Target, Armadillo repeat-containing protein 5 from Archelosauria: MAAAAGGSCPAESLGYCLAQLRGGAEPALGRALLALRTRHIKQPGGIERFRARGGLGPLLGLLAGALRPRRTLDLALSILGNCCTEGGSRAQVRELGGIPSLGE

Starting minibinder: MSESIKEYLFQIKQYEKYAMPLLEKSLSKDVFNDFSINILDILFSIPERVVEESDDDDEDDEEEIERILKNMVKVYGAFIEDLMEYAKEQ

Here is the predicted structure of the unmutated complex.
């Protein structure tokens, strides 16, 4: 019954982290990346949910962007590296790189 | 620079020197060029920018740079493996 913000802060929810990834600024962006790496990506099915919610595109955008504190690069590359252990994520990155999917 | 940073940079250079020509040969020219433009050029720019931006006087930067380069080696390896598997499915 007490599923209030105290046990799972809304600022650390997957939805919040994805929003920060798409348009957030420091320091909220850094906190969101940390939560993604330490909590969301490591959960069973976490990589798949992150990919399904469209997280890979904005993640790659952070690597291409002009503002790249080293902490942010560290976290973004760590998240990407964890995602790359999962075949669906590798395929999605390939597609984002312009390579068409085999079979649709 | 620490020996670990030099080793990771060397490994990234080995990917560029040996793995990329193999992939270019194994994939169609259009497929390889698209992936290079959209993904690899971004990734290849990071090690140089990270090392170039390091302060000559700040030793704490080395641990951060080392972690970044270590993760880049992991990412490059995964992408090389994925592209080789993609080429086999053609």
């Amino acid at each position: 019954m007490a599923a209030a913000a105290g046990g799972s802060c809304p600022a650390e929810s997957l939805g919040y982290c994805l929003a920060q990834l798409r348009g957030g600024a420091e320091p909220a962006l850094g906190r969101a990346l940390l939560a993604l790496r330490t909590r969301h990506i490591k959960q069973p099915g976490g990589i798949e949910r992150f990919r399904a919610r469209g997280g890979l595109g904005p993640l790659l955008g952070l690597l291409a962007g002009a503002l790249r504190p080293r902490r942010t690069l560290d976290l973004a590359l760590s998240i990407l590296g964890n995602c790359c252990t999962e075949g669906g994520s590798r395929a999605q990155v390939r597609e984002l790189g312009g390579i068409p999917s085999l079979g649709e | 620079m620490s020996e670990s940073i030099k080793e990771y940079l060397f490994q990234i250079k080995q990917y560029e020197k040996y793995a990329m020509p193999l992939l270019e040969k194994s994939l169609s020219k259009d497929v390889f060029n698209d992936f290079s433009i959209n993904i690899l050029d971004i990734l290849f720019s990071i090690p140089e920018r990270v090392v170039e931006e390091s302060d000559d006087d700040d030793e704490d930067d080395e641990e951060e740079i080392e972690r970044i380069l270590k993760n880049m080696v992991k990412v490059y390896g995964a992408f090389i493996e994925d592209l080789m598997e993609y080429a086999k499915e053609q």

All structures and binding changes here are computed predictions, not measurements.

## Round 1: N38I+E53A+A78G

Binder N38, on helix 2, lay against target G97 and hydrogen-bonded to its backbone. Binder E53 made a backbone hydrogen bond to target R70, while A78, on helix 3, only grazed target C84 and R90.

The binder bearing N38I+E53A+A78G was predicted to stick far worse than the starting design, which remained the baseline. It had no reliable placement on the target. Isoleucine cannot make asparagine's side-chain hydrogen bond, and glycine tends to weaken helices, but no single edit could be blamed.

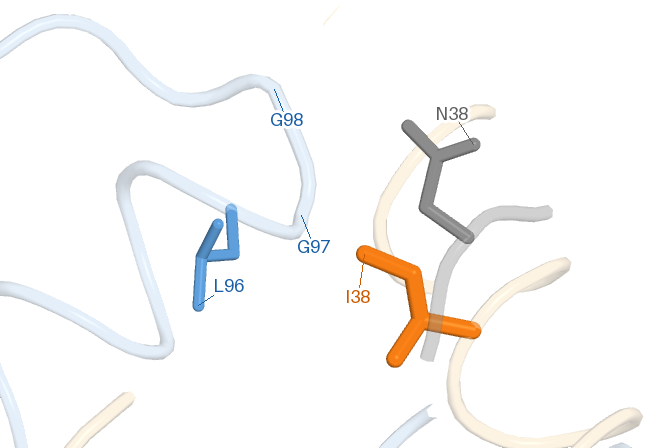
N38I laid onto the earlier pose near target L96, G97 and G98, with the old side chain gray, the new one orange and target residues blue. These views use one predicted model apiece and draw its polar contacts as dashes; the text goes by what most predictions agree on, which may be fewer bonds.

## Round 2: I46R

I46R replaced a helix 2 isoleucine that rested on target L63.

With this edit, the binder was expected to bind far worse, and the baseline stood. No convincing bound structure emerged, probably because a long, charged side chain suited this nonpolar contact poorly.

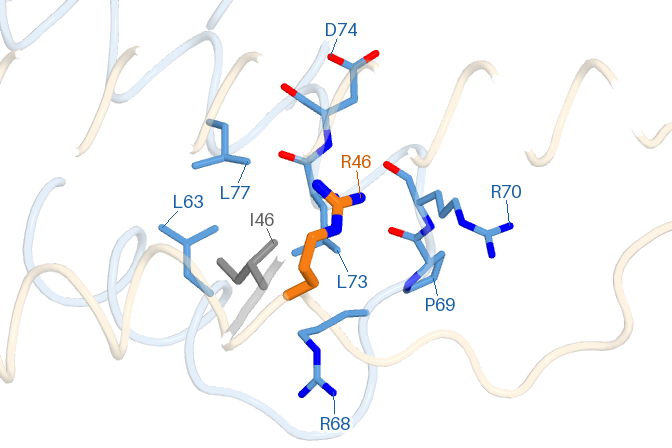
I46R laid onto the earlier pose, with target L63, R70 and L73.

## Round 3: D34L

D34L put leucine in place of a helix 2 aspartate that sat against G98, in a target loop.

Set against the baseline, the variant's computed binding was far inferior, and it was dropped. Its position on the target was uncertain. A bulkier, nonpolar side chain may have been hard to accommodate beside the loop's backbone.

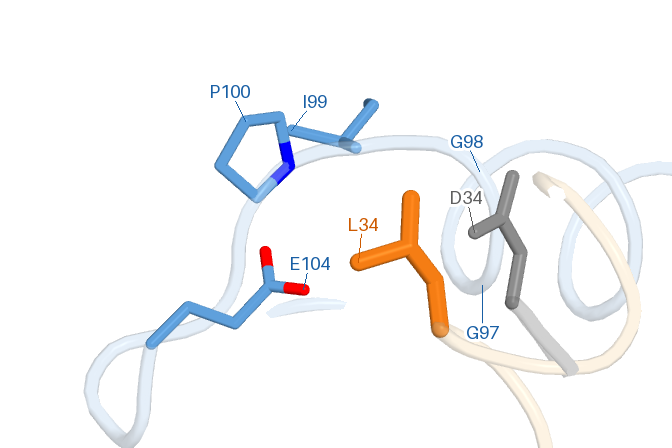
D34L beside target G97, G98, I99 and P100.

## Round 4: V75K

V75K changed the helix 3 valine that contacted target L80.

After this edit, predicted affinity was much lower, so the baseline kept its valine. The variant found no dependable binding mode. Lysine would likely have had to shed water to sit against leucine, a costly exchange for a charged group.

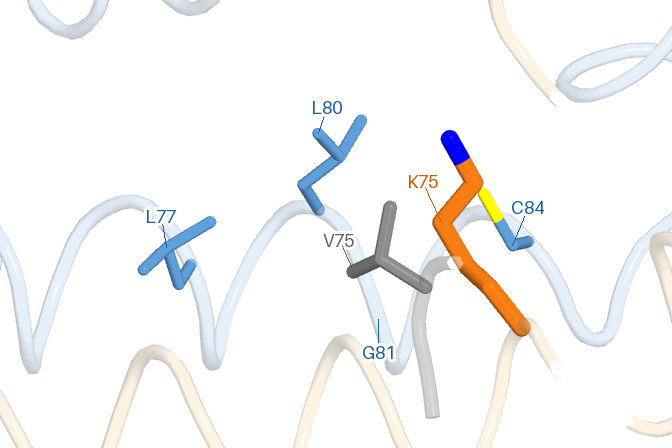
V75K overlaid on the earlier pose, with target L77, L80, G81 and C84.

## Round 5: F79A

F79A removed a helix 3 aromatic ring that nestled against target L80, C84 and V93.

Once it was made, the modelled binder gripped far more loosely than the baseline, and the edit was discarded. No well-defined complex remained. Alanine was presumably too small to span a nonpolar patch that the ring had covered.

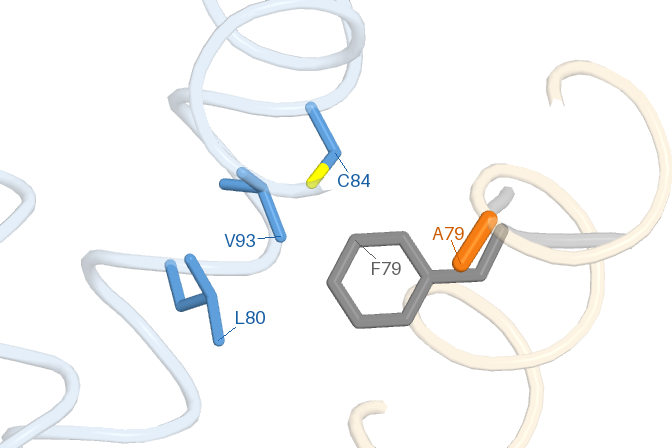
F79A facing target L80, C84 and V93.

## Round 6: I39N+V50D+E64T

On helix 2, binder I39 touched target V93 and G97, and the V50 backbone hydrogen-bonded to target R70. On helix 3, E64 leaned on target R70 and hydrogen-bonded to the backbone of target R71.

Following I39N+V50D+E64T, the binder was predicted to bind far less tightly, and none of the edits was kept. It could not be placed with confidence. Polar asparagine against target V93 was a plausible cause, though the other edits could also have contributed.

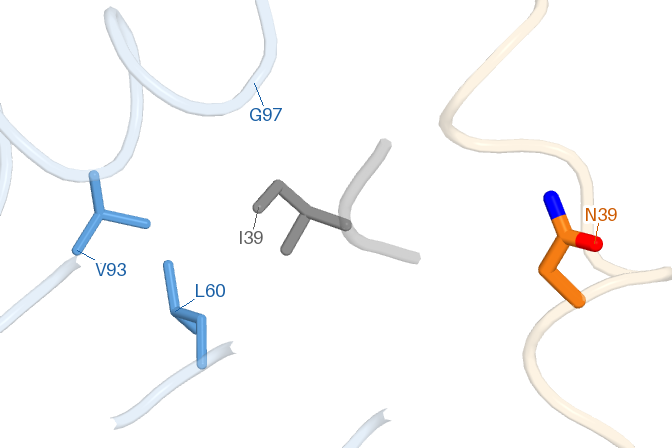
I39N overlaid on the earlier pose, with target L60, V93 and G97.

## Round 7: K74L+V75I

These edits changed neighbours on helix 3, where K74 lay against target G81 and V75 against target L80.

The binder bearing K74L+V75I was predicted to stick far better and became the baseline. Binder I75 reached both L80 and G81 on the target, while L74 made no consistent contact. Unlike the earlier lysine, isoleucine kept position 75 nonpolar, and its extra carbon may have filled space over the glycine. The two edits' contributions were not separated.

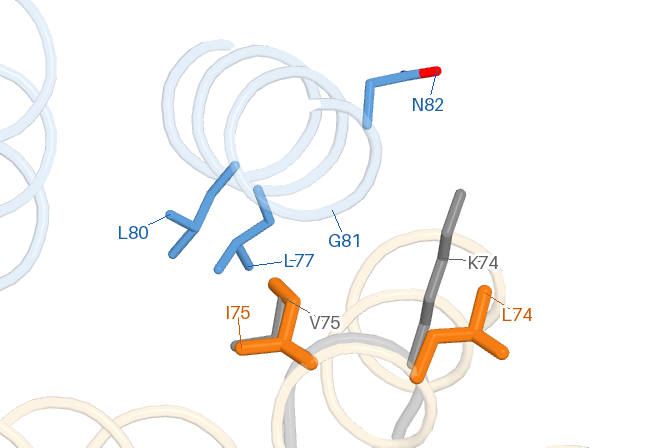
K74L+V75I near target L77, L80, G81 and N82.

## Round 8: D34A

D34A shortened the helix 2 aspartate, which in the new baseline only brushed target G97 and G98.

With this edit, the binder was expected to bind better, and D34A joined the baseline. Alanine brushed the same residues, so contacts did not explain the gain. Given the leucine result, a small, helix-favoring residue seemed to suit this position, whereas hydrophobicity alone did not.

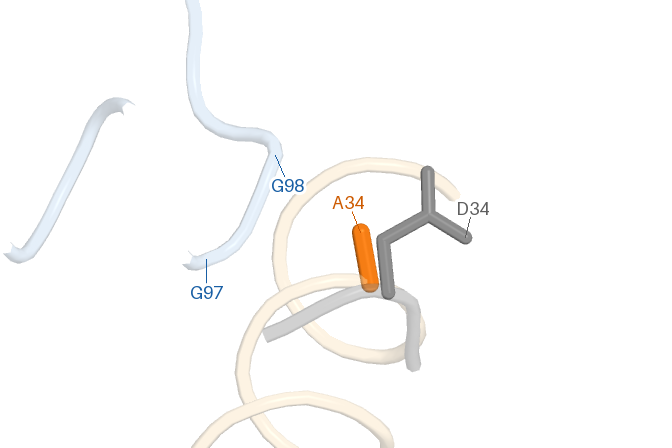
D34A beside target G97 and G98.

## Round 9: I68Y+A78F

Both edits introduced aromatic rings on helix 3. Binder I68 had fitted against target R70, L73, D74 and L77, and A78 had lightly touched target C84 and R90.

Compared with the baseline, the variant's computed binding was far inferior, and it was set aside. No trustworthy arrangement was found. Either ring could have crowded the target and held the helices apart.

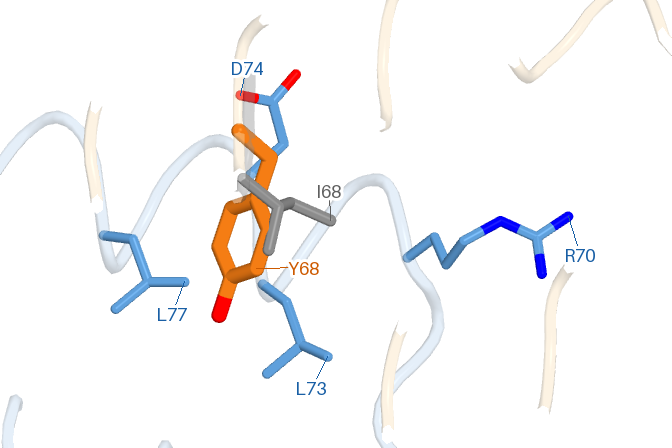
I68Y laid onto the earlier pose, with target R70, L73, D74 and L77.

## Round 10: S4L

S4L changed a helix 1 serine that had no persistent target contact.

After this edit, predicted affinity was much lower, and serine stayed. The leucine did not engage the target either. Elsewhere, binder F35 lost its packing and backbone hydrogen bond with target G97, binder I46 left target L63, and binder F79 gained target R90 and R94. This suggested an indirect shift in how the binder sat, but the contacts did not reveal its cause.

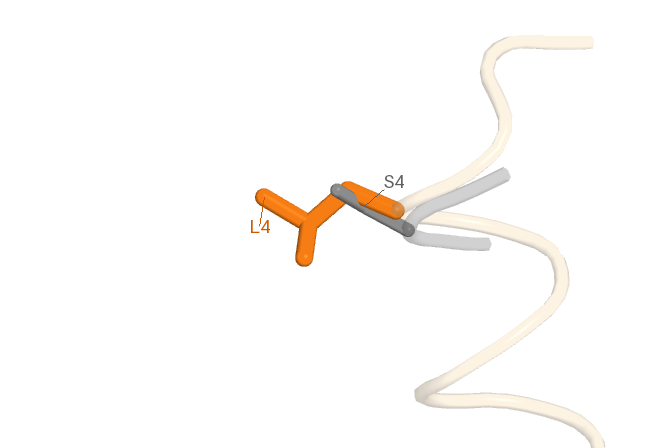
S4L, with no target residue near enough to be drawn.

## Round 11: I39V+I42F+V73I

On helix 2, I39 contacted target L60, V93 and G97, and I42 contacted target L63 and A64. Binder V73, on helix 3, had no regular partner on the target.

Once these edits were made, the modelled grip was far looser, and the baseline was unchanged. Binder V39 merely grazed target G97, F42 kept its predecessor's partners, and I73 remained unengaged. Binder F35 lost target R94 and G97, including the backbone hydrogen bond, while F79 gained target R90 and R94. Thinner packing at position 39 may have mattered, but so may the added bulk at 42.

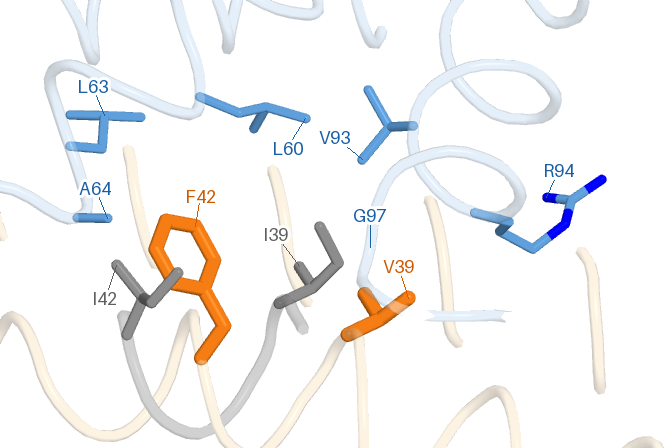
I39V and I42F with target L60, L63, A64, V93 and G97.

## Round 12: I68K

I68K placed a charge on helix 3 where isoleucine met target R70, L73, D74 and L77.

Following this edit, the binder was predicted to bind far less tightly, and it was not retained. Its bound position was unresolved. Although target D74 offered an opposite charge, the site apparently depended more on nonpolar packing against the two leucines.

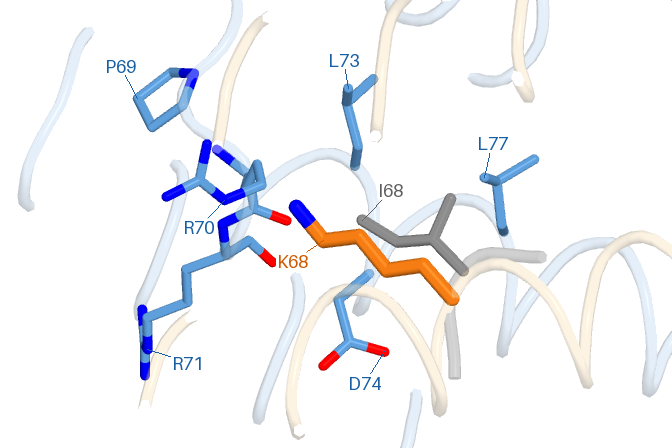
I68K overlaid on the earlier pose, with target R70, L73, D74 and L77.

## Round 13: I68H+Y86V

This pair changed the same isoleucine and Y86, near the end of helix 3. The tyrosine lay against target R94, I99 and L102 and hydrogen-bonded to the backbone of target P100.

The binder bearing I68H+Y86V was predicted to stick far worse, so the baseline held. No credible complex formed. Histidine may have been too polar at 68, and valine lacked tyrosine's reach and hydroxyl; either could account for the loss.

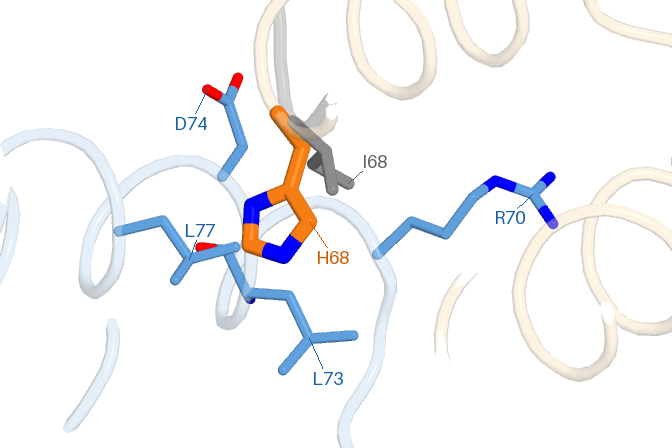
I68H laid onto the earlier pose, with target R70, L73, D74 and L77.

## Round 14: I42V+I68V

Each edit trimmed one carbon from a binder isoleucine: I42, against target L63 and A64, and I68, against target R70, L73, D74 and L77.

With both made, the binder was expected to bind far worse, and neither was adopted. It had no settled placement. Since both positions stayed nonpolar, exact size probably mattered at one or both.

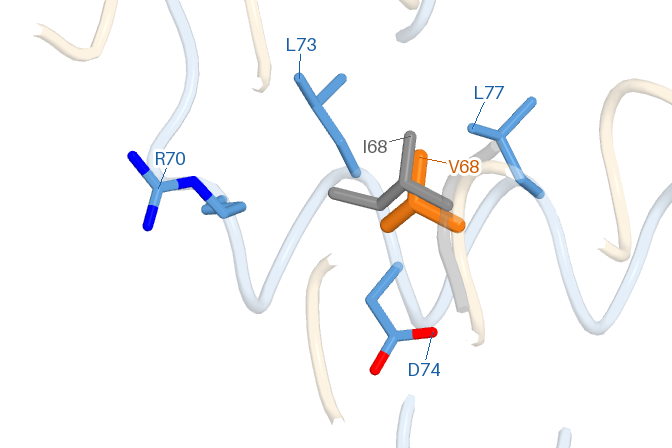
I68V facing target R70, L73, D74 and L77.

## Round 15: E64R+N71H+A87V

All three edits lay on helix 3. Binder E64 touched target R70 and R71 and formed a salt bridge with R70. Binder N71 rested on target L77, and A87 had no lasting target contact.

Set against the baseline, the variant's computed binding was far superior, and all three edits were carried forward. Binder R64 formed a salt bridge with target D74 and stayed against target R70 despite their like charges. Binder H71 contacted target L77 and S78, while V87 remained unengaged.

Elsewhere, binder R49 gained target L73 and a hydrogen bond to the target L63 backbone, and binder V31 moved from target I99 to P100. Binder F35 lost target R94 and its backbone bond to target G97, so that bond appeared dispensable. The new salt bridge and resettled packing were plausible contributors, but no edit was tested alone.

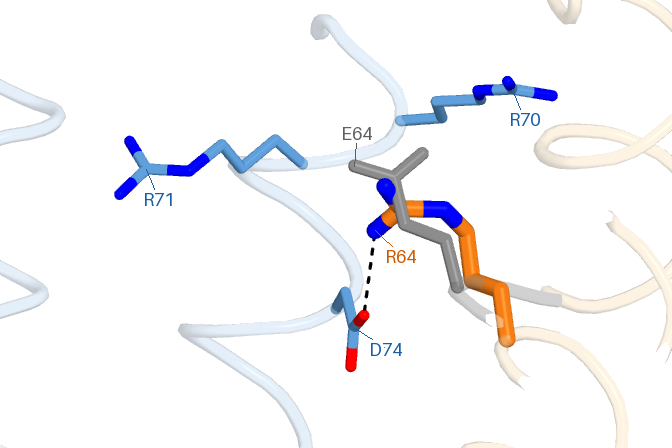
E64R near target R70, R71 and D74.

## Round 16: A78L

A78L enlarged the helix 3 alanine that skimmed target C84 and R90.

After this edit, predicted affinity was much lower, and alanine stayed. The variant could not be reliably positioned. As the earlier phenylalanine variant had also suggested, a light contact here probably did not mean there was room for more bulk.

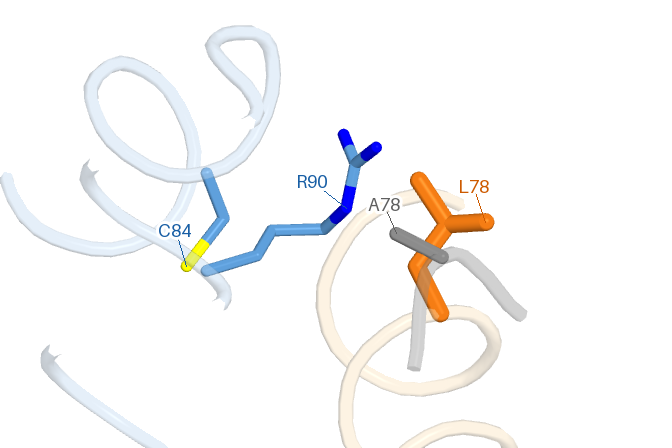
A78L beside target C84 and R90.

## Round 17: E53N+A78L

This round combined the same leucine near target C84 and R90 with an edit to E53, on helix 2, which now only brushed target R68, P69 and R70.

Once both were made, the modelled binder gripped far more loosely, and the baseline stood. Again no clear binding mode emerged. A78L alone had been enough for a large loss; E53N did not rescue it, and its own effect remained unknown.

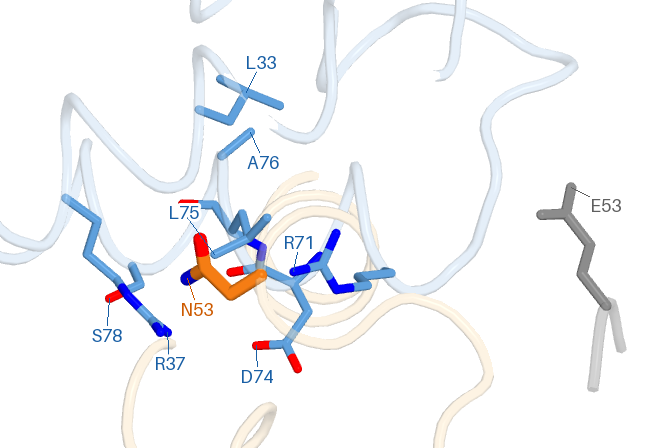
E53N overlaid on the earlier pose, with target residues including R37, R71 and D74.

## What the target wants

The best design carried D34A+E64R+N71H+K74L+V75I+A87V. It was predicted to bind far better than the start, with a confidently modelled interface.

Final sequence: MSESIKEYLFQIKQYEKYAMPLLEKSLSKDVFNAFSINILDILFSIPERVVEESDDDDEDDEERIERILKHMVLIYGAFIEDLMEYVKEQ

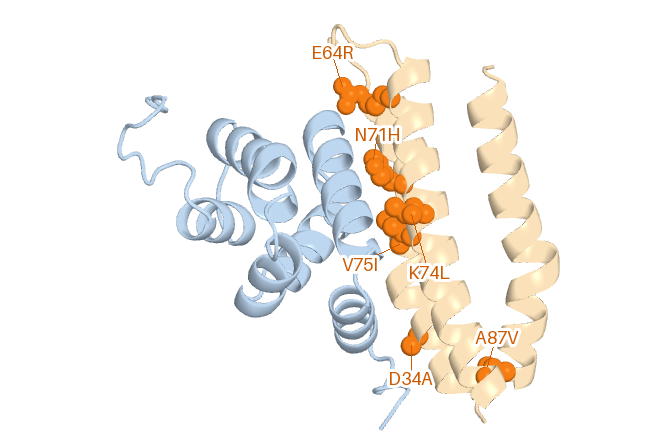
The whole final complex, with the target pale blue, the binder pale orange and side chains that differ from the start as orange spheres.

The predictions favored a closely fitted nonpolar face on binder helices 2 and 3. On helix 3, that meant I68 on target L77, I75 across target L77, L80, G81 and C84, and the F79 ring against target C84, R90, V93 and R94. Binder L74 also reached target G81 in the final complex. On helix 2, it meant I39 on target V93, with I42 and I46 on target L63.

Around this face, the favored design paired binder R64 and R67 with target D74, binder D61 with target R70, and binder D82 with target R90 and R94. Binder N38 hydrogen-bonded to the target G97 backbone, H71 covered target L77 and S78, and Y86 met target L102. None of these was tested individually.

The predictions favored alanine at binder positions 34 and 78, and argued against leucine at either, against positive charges at 46, 68 and 75, and against removing the F79 ring or shortening I42 and I68 together. Even S4, away from the interface, was better left as serine than made leucine.